The target is a vertebrate UBX domain-containing protein.

Target sequence: SQRDAQEKEIAEQAKREQLKQEKQQEKEALMASLAESLPPEPAAEGAEAPVTRLRVRTPQGEFLERRFLVSQPLRALITFVASRGFAQRDFKLLTTFPRRDLSVLDPDKSFEELKLFPQETLFLEARN

Starting nanobody (VHH), numbered sequentially along the chain: QVQLQESGGGLVQPGGSLRLSCAASGSTSGIYVLGWYRQAPGKQREQVATIRNDGSTYYADSVKGRFTISRDNAKNTVYLQMNSLKPEDTAVYYCNALYFGGSGFLKDSWGQGTQVTVSS

Here is the predicted structure of the unmutated complex.
């Protein structure tokens, strides 16, 4: 009957909305977990080891900025930008000179090895 | 330091065209990227199109095939040709320059914005 068809459509729409909300909650939980996994941010002054200040330009035209020890691995930066909603599967992370896609490099290399110090500006670019 | 001034915005019917201009002045030799962003009411600002100093371009998927970014280095001016305009293109369009400010950082400058309204 027409009434049964309408009830089925409403139930399907409600199910889709529930799945959408569940997916968003899972994304937010992952971002929070990634943020908690970051090493402590070193102090701007008086750090006991050399520090790099990294800025990441977002597609919205904002800057994400965080300090890291130069001995820390690239994975820490990848984790940082992912914790802000820029997952590596969705975004490339690029340097300026030379222009390199950091997401194809070994994430266990340090910022010192990659010459990303004492400060650097990087770009997020959506993958095609 | 770089100063930017946009022009060319206005009211246009769906399917129409507009050409935005952004004149850069000041220390323009260090400009690395010029581009356009837009922000509709209640939405986050989004990148529309950029052009780098090597001439390479980027376009958001929502504007590919309809918008073209170009620049005239002699005039220090970047243009956005907007064709086949849709109501969802309605926004304030901002010019942005990323330029070398020393110390391994790029700095940016923003224009004040120009309103584009696509409405019947």
């Amino acid at each position: 009957s027409q009434r049964d068809a309408q009830e089925k459509e409403i139930a399907e729409q409600a199910k889709r909305e529930q799945l959408k909300q569940e997916k968003q909650q899972e994304k937010e939980a992952l971002m929070a977990s990634l943020a908690e996994s970051l090493p402590p941010e070193p102090a701007a002054e008086g750090a006991e080891a050399p520090v790099t200040r990294l800025r990441v330009r977002t597609p919205q035209g904002e800057f994400l900025e965080r300090r890291f020890l130069v001995s820390q691995p690239l994975r820490a930066l990848i984790t940082f930008v992912a914790s802000r909603g820029f997952a590596q599967r969705d975004f490339k992370l690029l340097t300026t000179f030379p222009r390199r896609d950091l997401s194809v490099l070994d994430p266990d290399k340090s910022f010192e090895e990659l010459k990303l110090f004492p400060q650097e500006t990087l770009f997020l670019e959506a993958r095609n | 330091q770089v100063q930017l001034q946009e022009s060319g915005g206005g009211l246009v019917q769906p399917g129409g065209s507009l050409r935005l201009s952004c004149a850069a002045s000041g220390s323009t030799s260090g400009i690395y990227v010029l581009g356009w962003y837009r922000q509709a009411p209640g939405k986050q600002r989004e990148q529309v199109a950029t052009i780098r100093n090597d001439g390479s371009t980027y376009y958001a998927d929502s504007v590919k095939g309809r918008f073209t970014i170009s620049r005239d280095n002699a005039k220090n001016t970047v243009y956005l040709q907007m064709n086949s305009l849709k109501p969802e293109d309605t926004a304030v369009y901002y010019c942005n320059a990323l330029y070398f400010g020393g110390s391994g950082f790029l700095k940016d400058s923003w224009g004040q914005g120009t309103q584009v309204t696509v409405s019947s």

Every structure and binding outcome below comes from computation rather than experiment.

## Candidate 1: S103->A

The starting nanobody is the first template. Its S103, in CDR3, hydrogen bonds through its backbone to target Q119. Here S103->A is predicted to lower binding sharply. The variant cannot be placed reliably on the target, so the cause is unclear. Alanine could in principle keep a backbone bond, which hints that the hydroxyl helps shape the loop. S103 stays.

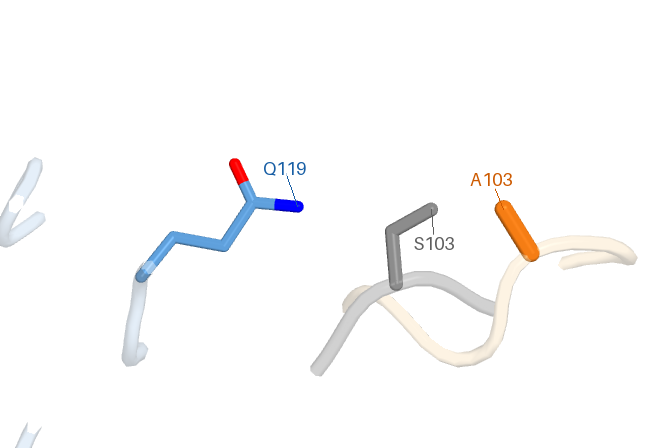
S103->A near target Q119, with the variant laid onto the template's pose, the old side chain in gray, the new one in orange and target residues in blue. These views use one predicted model apiece and draw its polar contacts as dashes; the text goes by what most predictions agree on, which may be fewer bonds.

## Candidate 2: L106->S

Binder L106, in CDR3, rests against target T121 and makes a backbone hydrogen bond to target R55. In the L106->S variant, the binder's predicted hold on the target is essentially unchanged. Serine keeps both interactions, while neighboring binder F105 trades target E120 for E65. A large hydrophobic side chain appears unnecessary here on this template. The mutation is not carried forward.

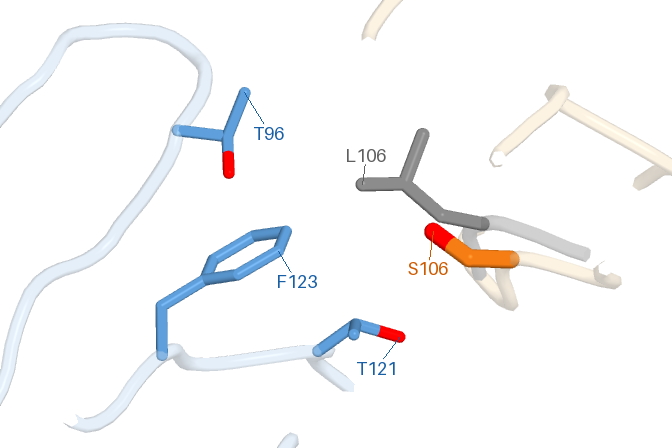
L106->S beside target T96, T121 and F123.

## Candidate 3: R52->W and F100->I

Binder R52, in CDR2, lies against target R99, putting like charges close together. Binder F100, in CDR3, has no consistent target contact. The pair R52->W and F100->I, compared with the template, is predicted to enhance affinity.

W52 touches target T96, R99 and F123, and binder Q47 gains side contact with target P59. I100 still has no consistent partner. Replacing charge repulsion with a broad aromatic surface is a plausible explanation, but the mutations are not tested separately. Both enter the template.

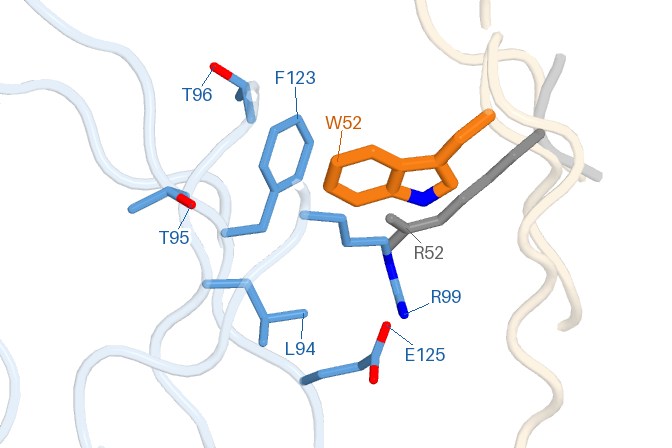
R52->W among target L94, T95, T96, R99, F123 and E125.

## Candidate 4: Y32->Q

Binder Y32, in CDR1, leans on target T96 and hydrogen bonds to its backbone. With Y32->Q in place, predicted binding is stronger than for the template. Glutamine only grazes target T96 and F97, so the contacts do not explain the gain. A slimmer side chain may fit more easily beside this target loop. Q32 is carried forward.

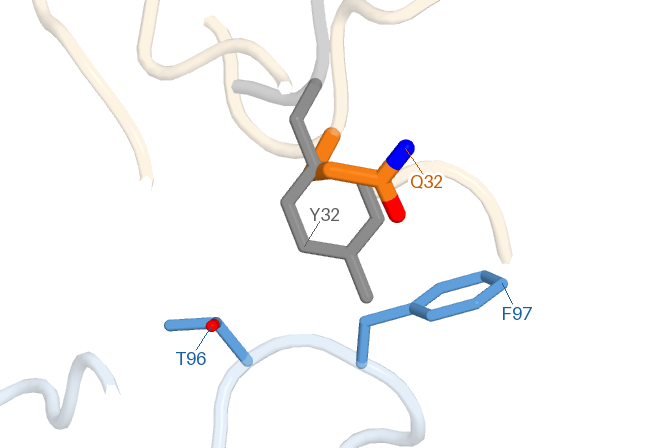
Y32->Q next to target T96 and F97.

## Candidate 5: L106->Y

In the current template, binder L106 touches target T96 and T121, with backbone hydrogen bonds to target R55 and T121. For L106->Y, predicted binding deteriorates greatly relative to the template. Tyrosine reaches the same residues, but the pose shifts, the backbone bond to T121 disappears, and binder W52 loses target L94. The ring is probably too bulky for this spot. L106 stays.

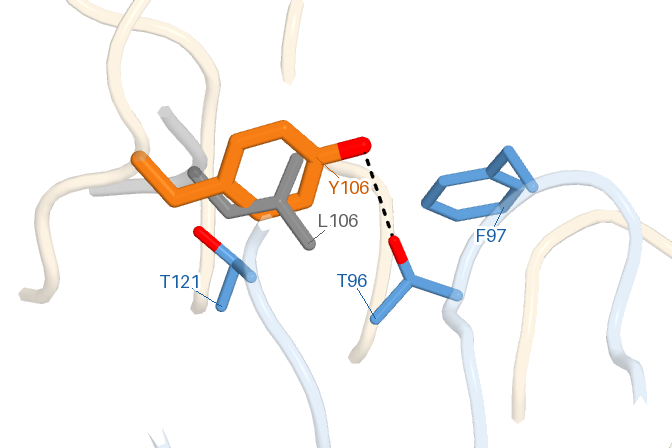
L106->Y beside target T96, F97 and T121.

## Candidate 6: L98->W and G104->T

Both positions are in CDR3, where binder L98 sits against target F123 and binder G104 only brushes target Q119. Here L98->W with G104->T lowers predicted binding sharply. No dependable binding geometry emerges. Tryptophan might crowd the target's strands, or branched threonine might strain the loop, but neither can be singled out. Both mutations are dropped.

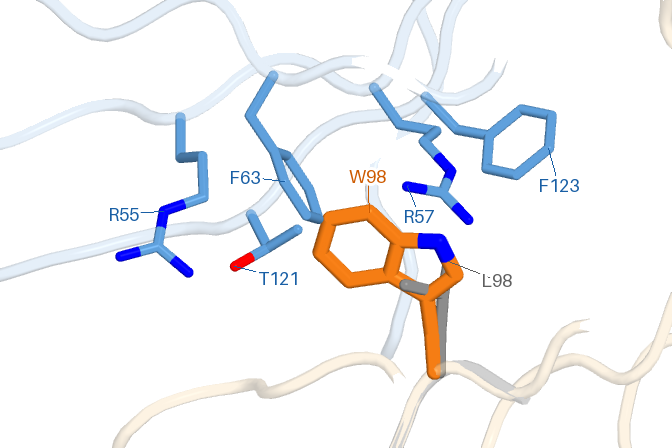
L98->W near target R55, R57, F63, T121 and F123, with the variant laid onto the template's pose.

## Candidate 7: Q32->Y and L106->V

Binder Q32 lightly touches target T96 and F97, while binder L106 contacts target T96 and T121 and bonds through its backbone to R55 and T121. In the Q32->Y, L106->V variant, the modelled hold on the target is weaker.

Y32 again leans on T96. V106 keeps the R55 bond and touches T121, but loses T96 and the T121 bond. The bond from binder S103 to target Q119 also goes. Since restoring tyrosine undoes an earlier gain, valine is not necessarily responsible. The template keeps Q32 and L106.

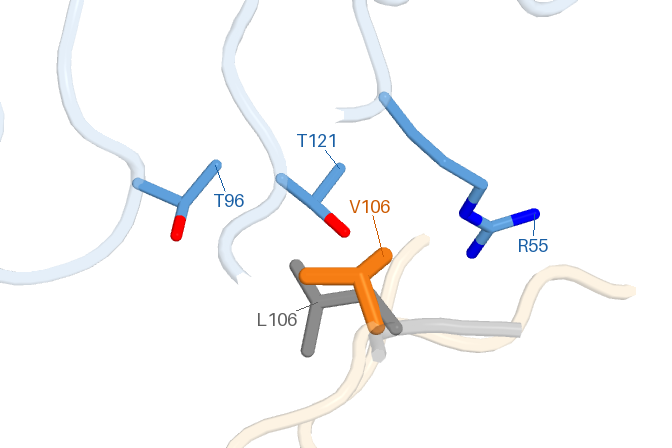
L106->V beside target R55, T96 and T121.

## Candidate 8: F105->R

Binder F105, in CDR3, lies across target R53, R55, Q119 and E120. F105->R, compared with the template, is predicted to reduce affinity. The binder adopts a different pose, with R105 against target E125 and hydrogen bonded to the backbone of target A126 and R127. A positive charge is probably unwelcome beside R53 and R55, whose flat side chains suit an aromatic ring. F105 is retained.

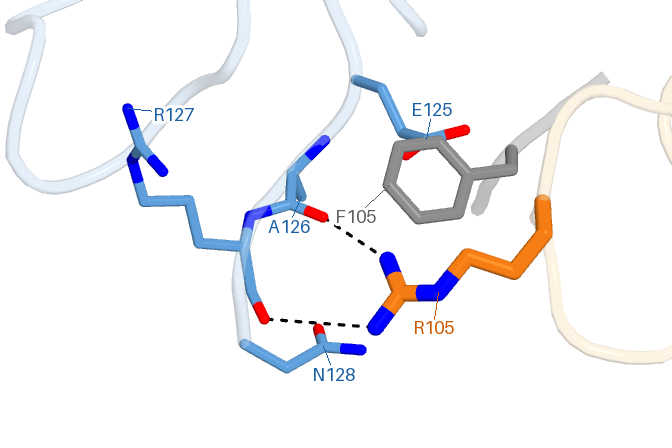
F105->R near target E125, A126, R127 and N128, with the template binder laid onto the new pose.

## Candidate 9: F105->D

The mutation again replaces the binder ring that covers target R53, R55, Q119 and E120. With F105->D in place, predicted binding is weaker than for the template. Aspartate hydrogen bonds to Q119 but gives up the broad packing, and binder S103 loses its own bond to Q119. No salt bridge forms with the arginines. With both charges faring worse, this patch seems to favor surface coverage over charge. F105 stays.

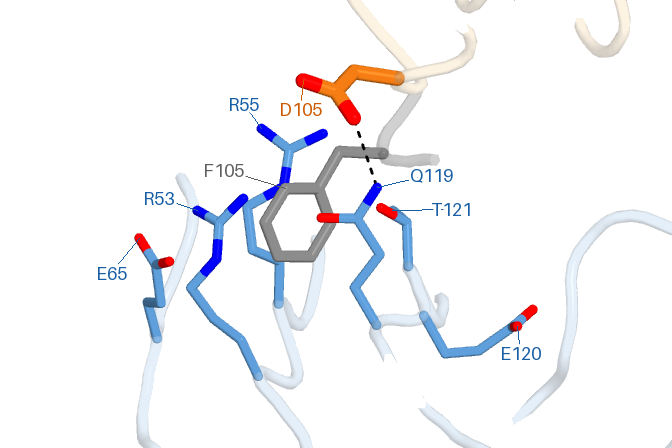
F105->D among target R53, R55, E65, Q119, E120 and T121.

## Candidate 10: G104->R

Binder G104 has no side chain and makes only glancing contact with target Q119. For G104->R, predicted binding improves relative to the template.

Arginine lies along target F97, Q119 and E120, forms a salt bridge with E120, and hydrogen bonds to the backbone of F97. Its own backbone bonds to target T121, including a main-chain pairing. Elsewhere, binder L98 gains target R57, binder I100 gains F97 and binder F105 gains E65, although binder S103 loses its Q119 bond. The long, positive side chain probably helps by tying the target's F97 loop and acidic E120 to CDR3. R104 joins the template.

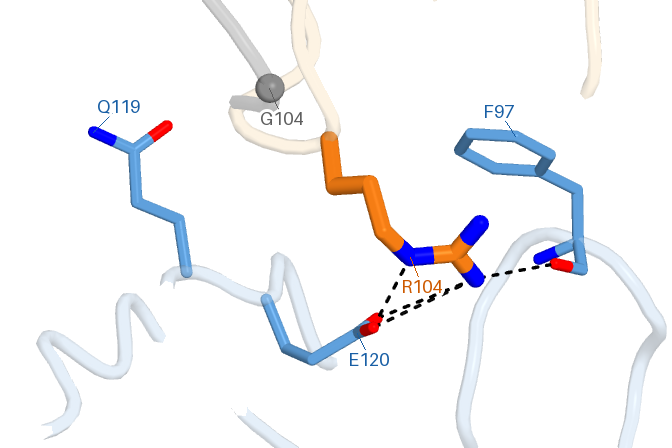
G104->R beside target F97, Q119 and E120.

## Candidate 11: W52->N

Binder W52 now spans target L94, T96, R99 and F123. Here W52->N is predicted to lower binding substantially. Asparagine just skims R99. Binder Q32, Q47 and S56 lose their contacts with target F97, F123 and R99, respectively, though binder Y37 gains a hydrogen bond to target R57. Asparagine carries no repelling charge, so the result suggests that tryptophan contributes by filling this partly hydrophobic patch. W52 is kept.

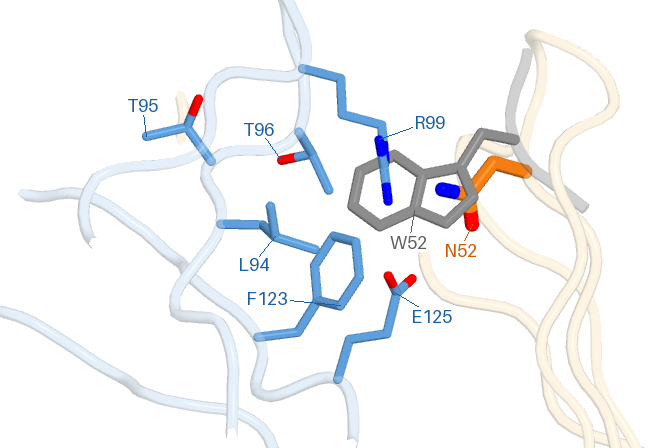
W52->N among target L94, T95, T96, R99, F123 and E125.

## Candidate 12: F105->S

Binder F105 now covers target E65 as well as R53, R55, Q119 and E120. In the F105->S variant, the predicted hold on the target is much weaker. Serine retains only a faint touch on Q119. Binder L98 loses target R57, and binder R104 loses both its packing and its hydrogen bond with target F97. The ring probably steadies the surrounding loop in addition to making its own contacts. F105 remains.

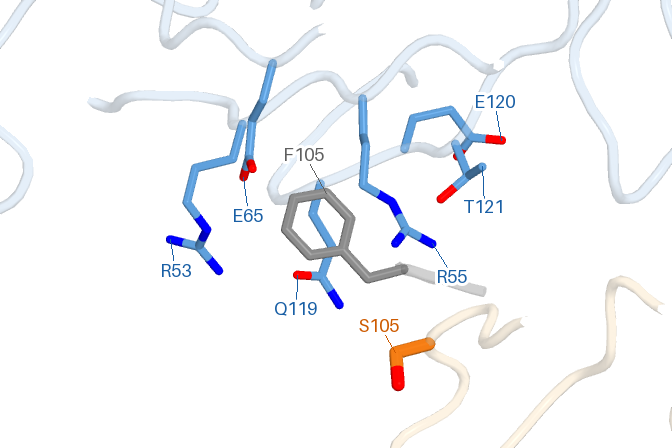
F105->S among target R53, R55, E65, Q119, E120 and T121.

## Candidate 13: Y58->L

Binder Y58, in CDR2, rests on target E125 and A126. Y58->L, compared with the template, is predicted to reduce affinity greatly. Leucine reaches only E125. Binder Y59 loses its backbone bond to target N128, binder Q47 loses target F123, and binder W52 loses target L94. A new hydrogen bond from binder Y37 to target R57 does not compensate. Tyrosine's longer, flat side chain likely keeps CDR2 seated along the target's last strand. Y58 stays.

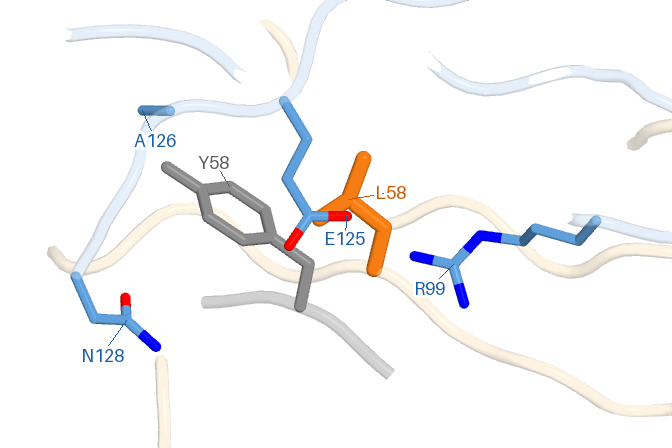
Y58->L near target R99, E125, A126 and N128.

## Candidate 14: L106->F

Binder L106 now nestles among target T96, F97 and T121, with a backbone bond to T121. With L106->F in place, predicted binding is far weaker than for the template. Phenylalanine touches T121 but loses T96 and F97, and its backbone bonds to target R55 instead. Binder V33 and Q47 lose target F123, and binder Y58 loses target A126. The similar result with tyrosine points to ring bulk, rather than the hydroxyl, as the problem. L106 is retained.

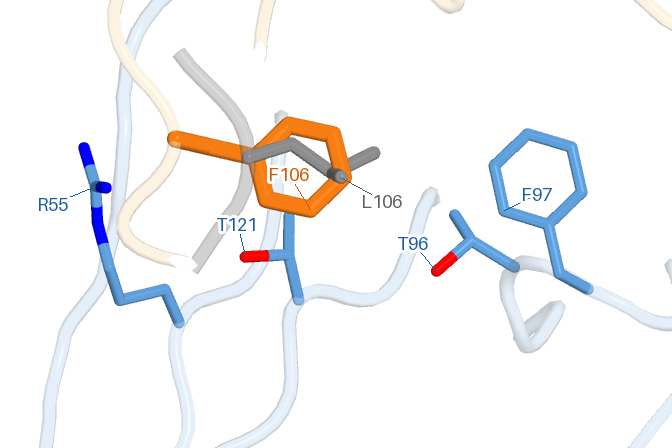
L106->F beside target R55, T96, F97 and T121.

## Candidate 15: Q32->L

Binder Q32 sits against target F97 in this template. For Q32->L, predicted binding persists at about the template's level. Leucine contacts both target T96 and F97, while binder R104 loses its packing against F97 and binder Q44 loses target Q60. These changes may offset each other, and the position appears to accept a medium-sized side chain whether polar or nonpolar. The template keeps Q32.

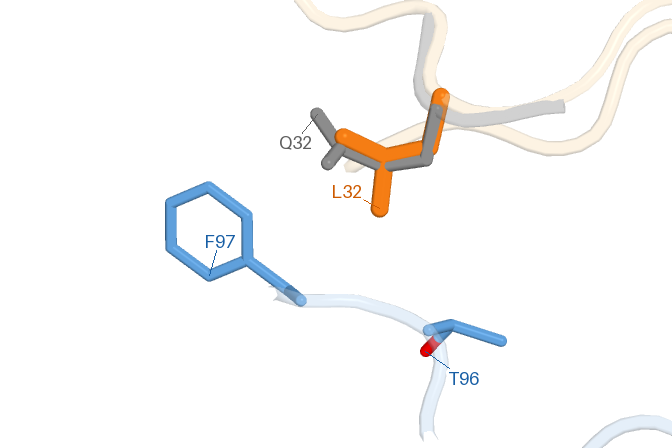
Q32->L next to target T96 and F97.

## Candidate 16: S56->E

Binder S56, in CDR2, touches target R99. Here S56->E keeps predicted binding about steady. Glutamate also lies against R99 but forms no salt bridge, which may be why the complementary charge brings no clear benefit. S56 stays.

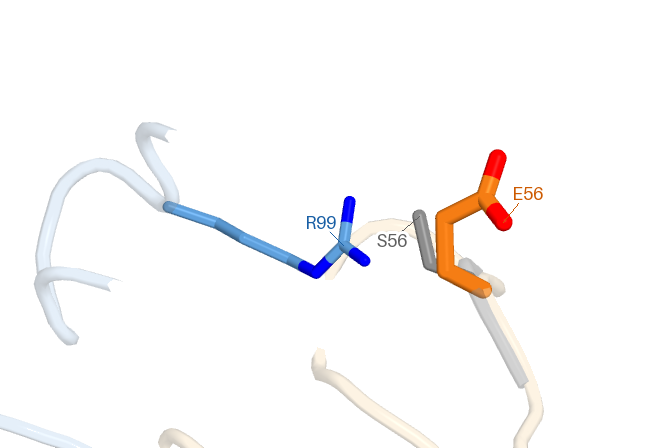
S56->E beside target R99.

## What the predictions favor

The best design is candidate 10, which carries Y32->Q, R52->W, F100->I and G104->R. Its interface is modelled with confidence, and it is predicted to bind far better than the starting nanobody.

Final sequence: QVQLQESGGGLVQPGGSLRLSCAASGSTSGIQVLGWYRQAPGKQREQVATIWNDGSTYYADSVKGRFTISRDNAKNTVYLQMNSLKPEDTAVYYCNALYIGGSRFLKDSWGQGTQVTVSS

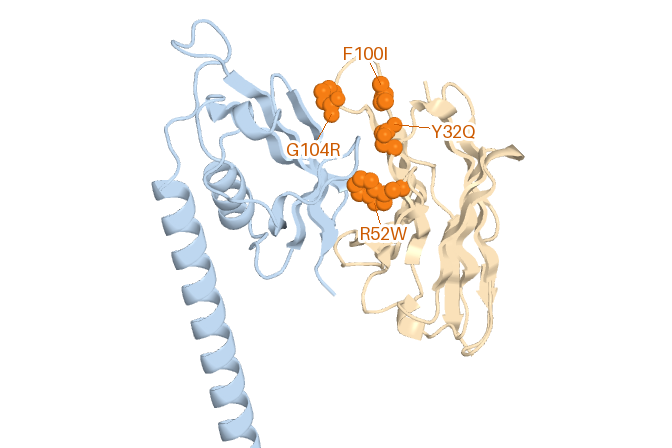
The whole final complex, with the target in pale blue, the binder in pale orange and side chains that differ from the start as orange spheres.

The predictions favor aromatic coverage at three binder positions: W52 over target L94, T96, R99 and F123; Y58 along target E125 and A126; and F105 across the charged patch around target R53, R55 and E120. Binder 104 suits arginine, which reaches both target E120 and the F97 backbone. Binder 106 suits leucine, though serine is tolerated on the starting template. Binder 32 does better with glutamine than tyrosine and also accepts leucine.

Other modelled contacts support these positions without being tested individually. Binder N96 and D108 engage target R57, binder L98 touches target R57 and F123, and framework residues Y37, Q44, R45, Q47 and W110 hold target P59 to E62.

The predictions argue against aromatic rings at binder 106, charged or small residues at 105, asparagine at 52, leucine at 58 and alanine at 103. Positive side chains facing the target's arginines also look unfavorable, yet acidic ones bring no gain where tried. Above all, the computed interface favors side chains that cover their patch of the target while leaving neighboring contacts in place.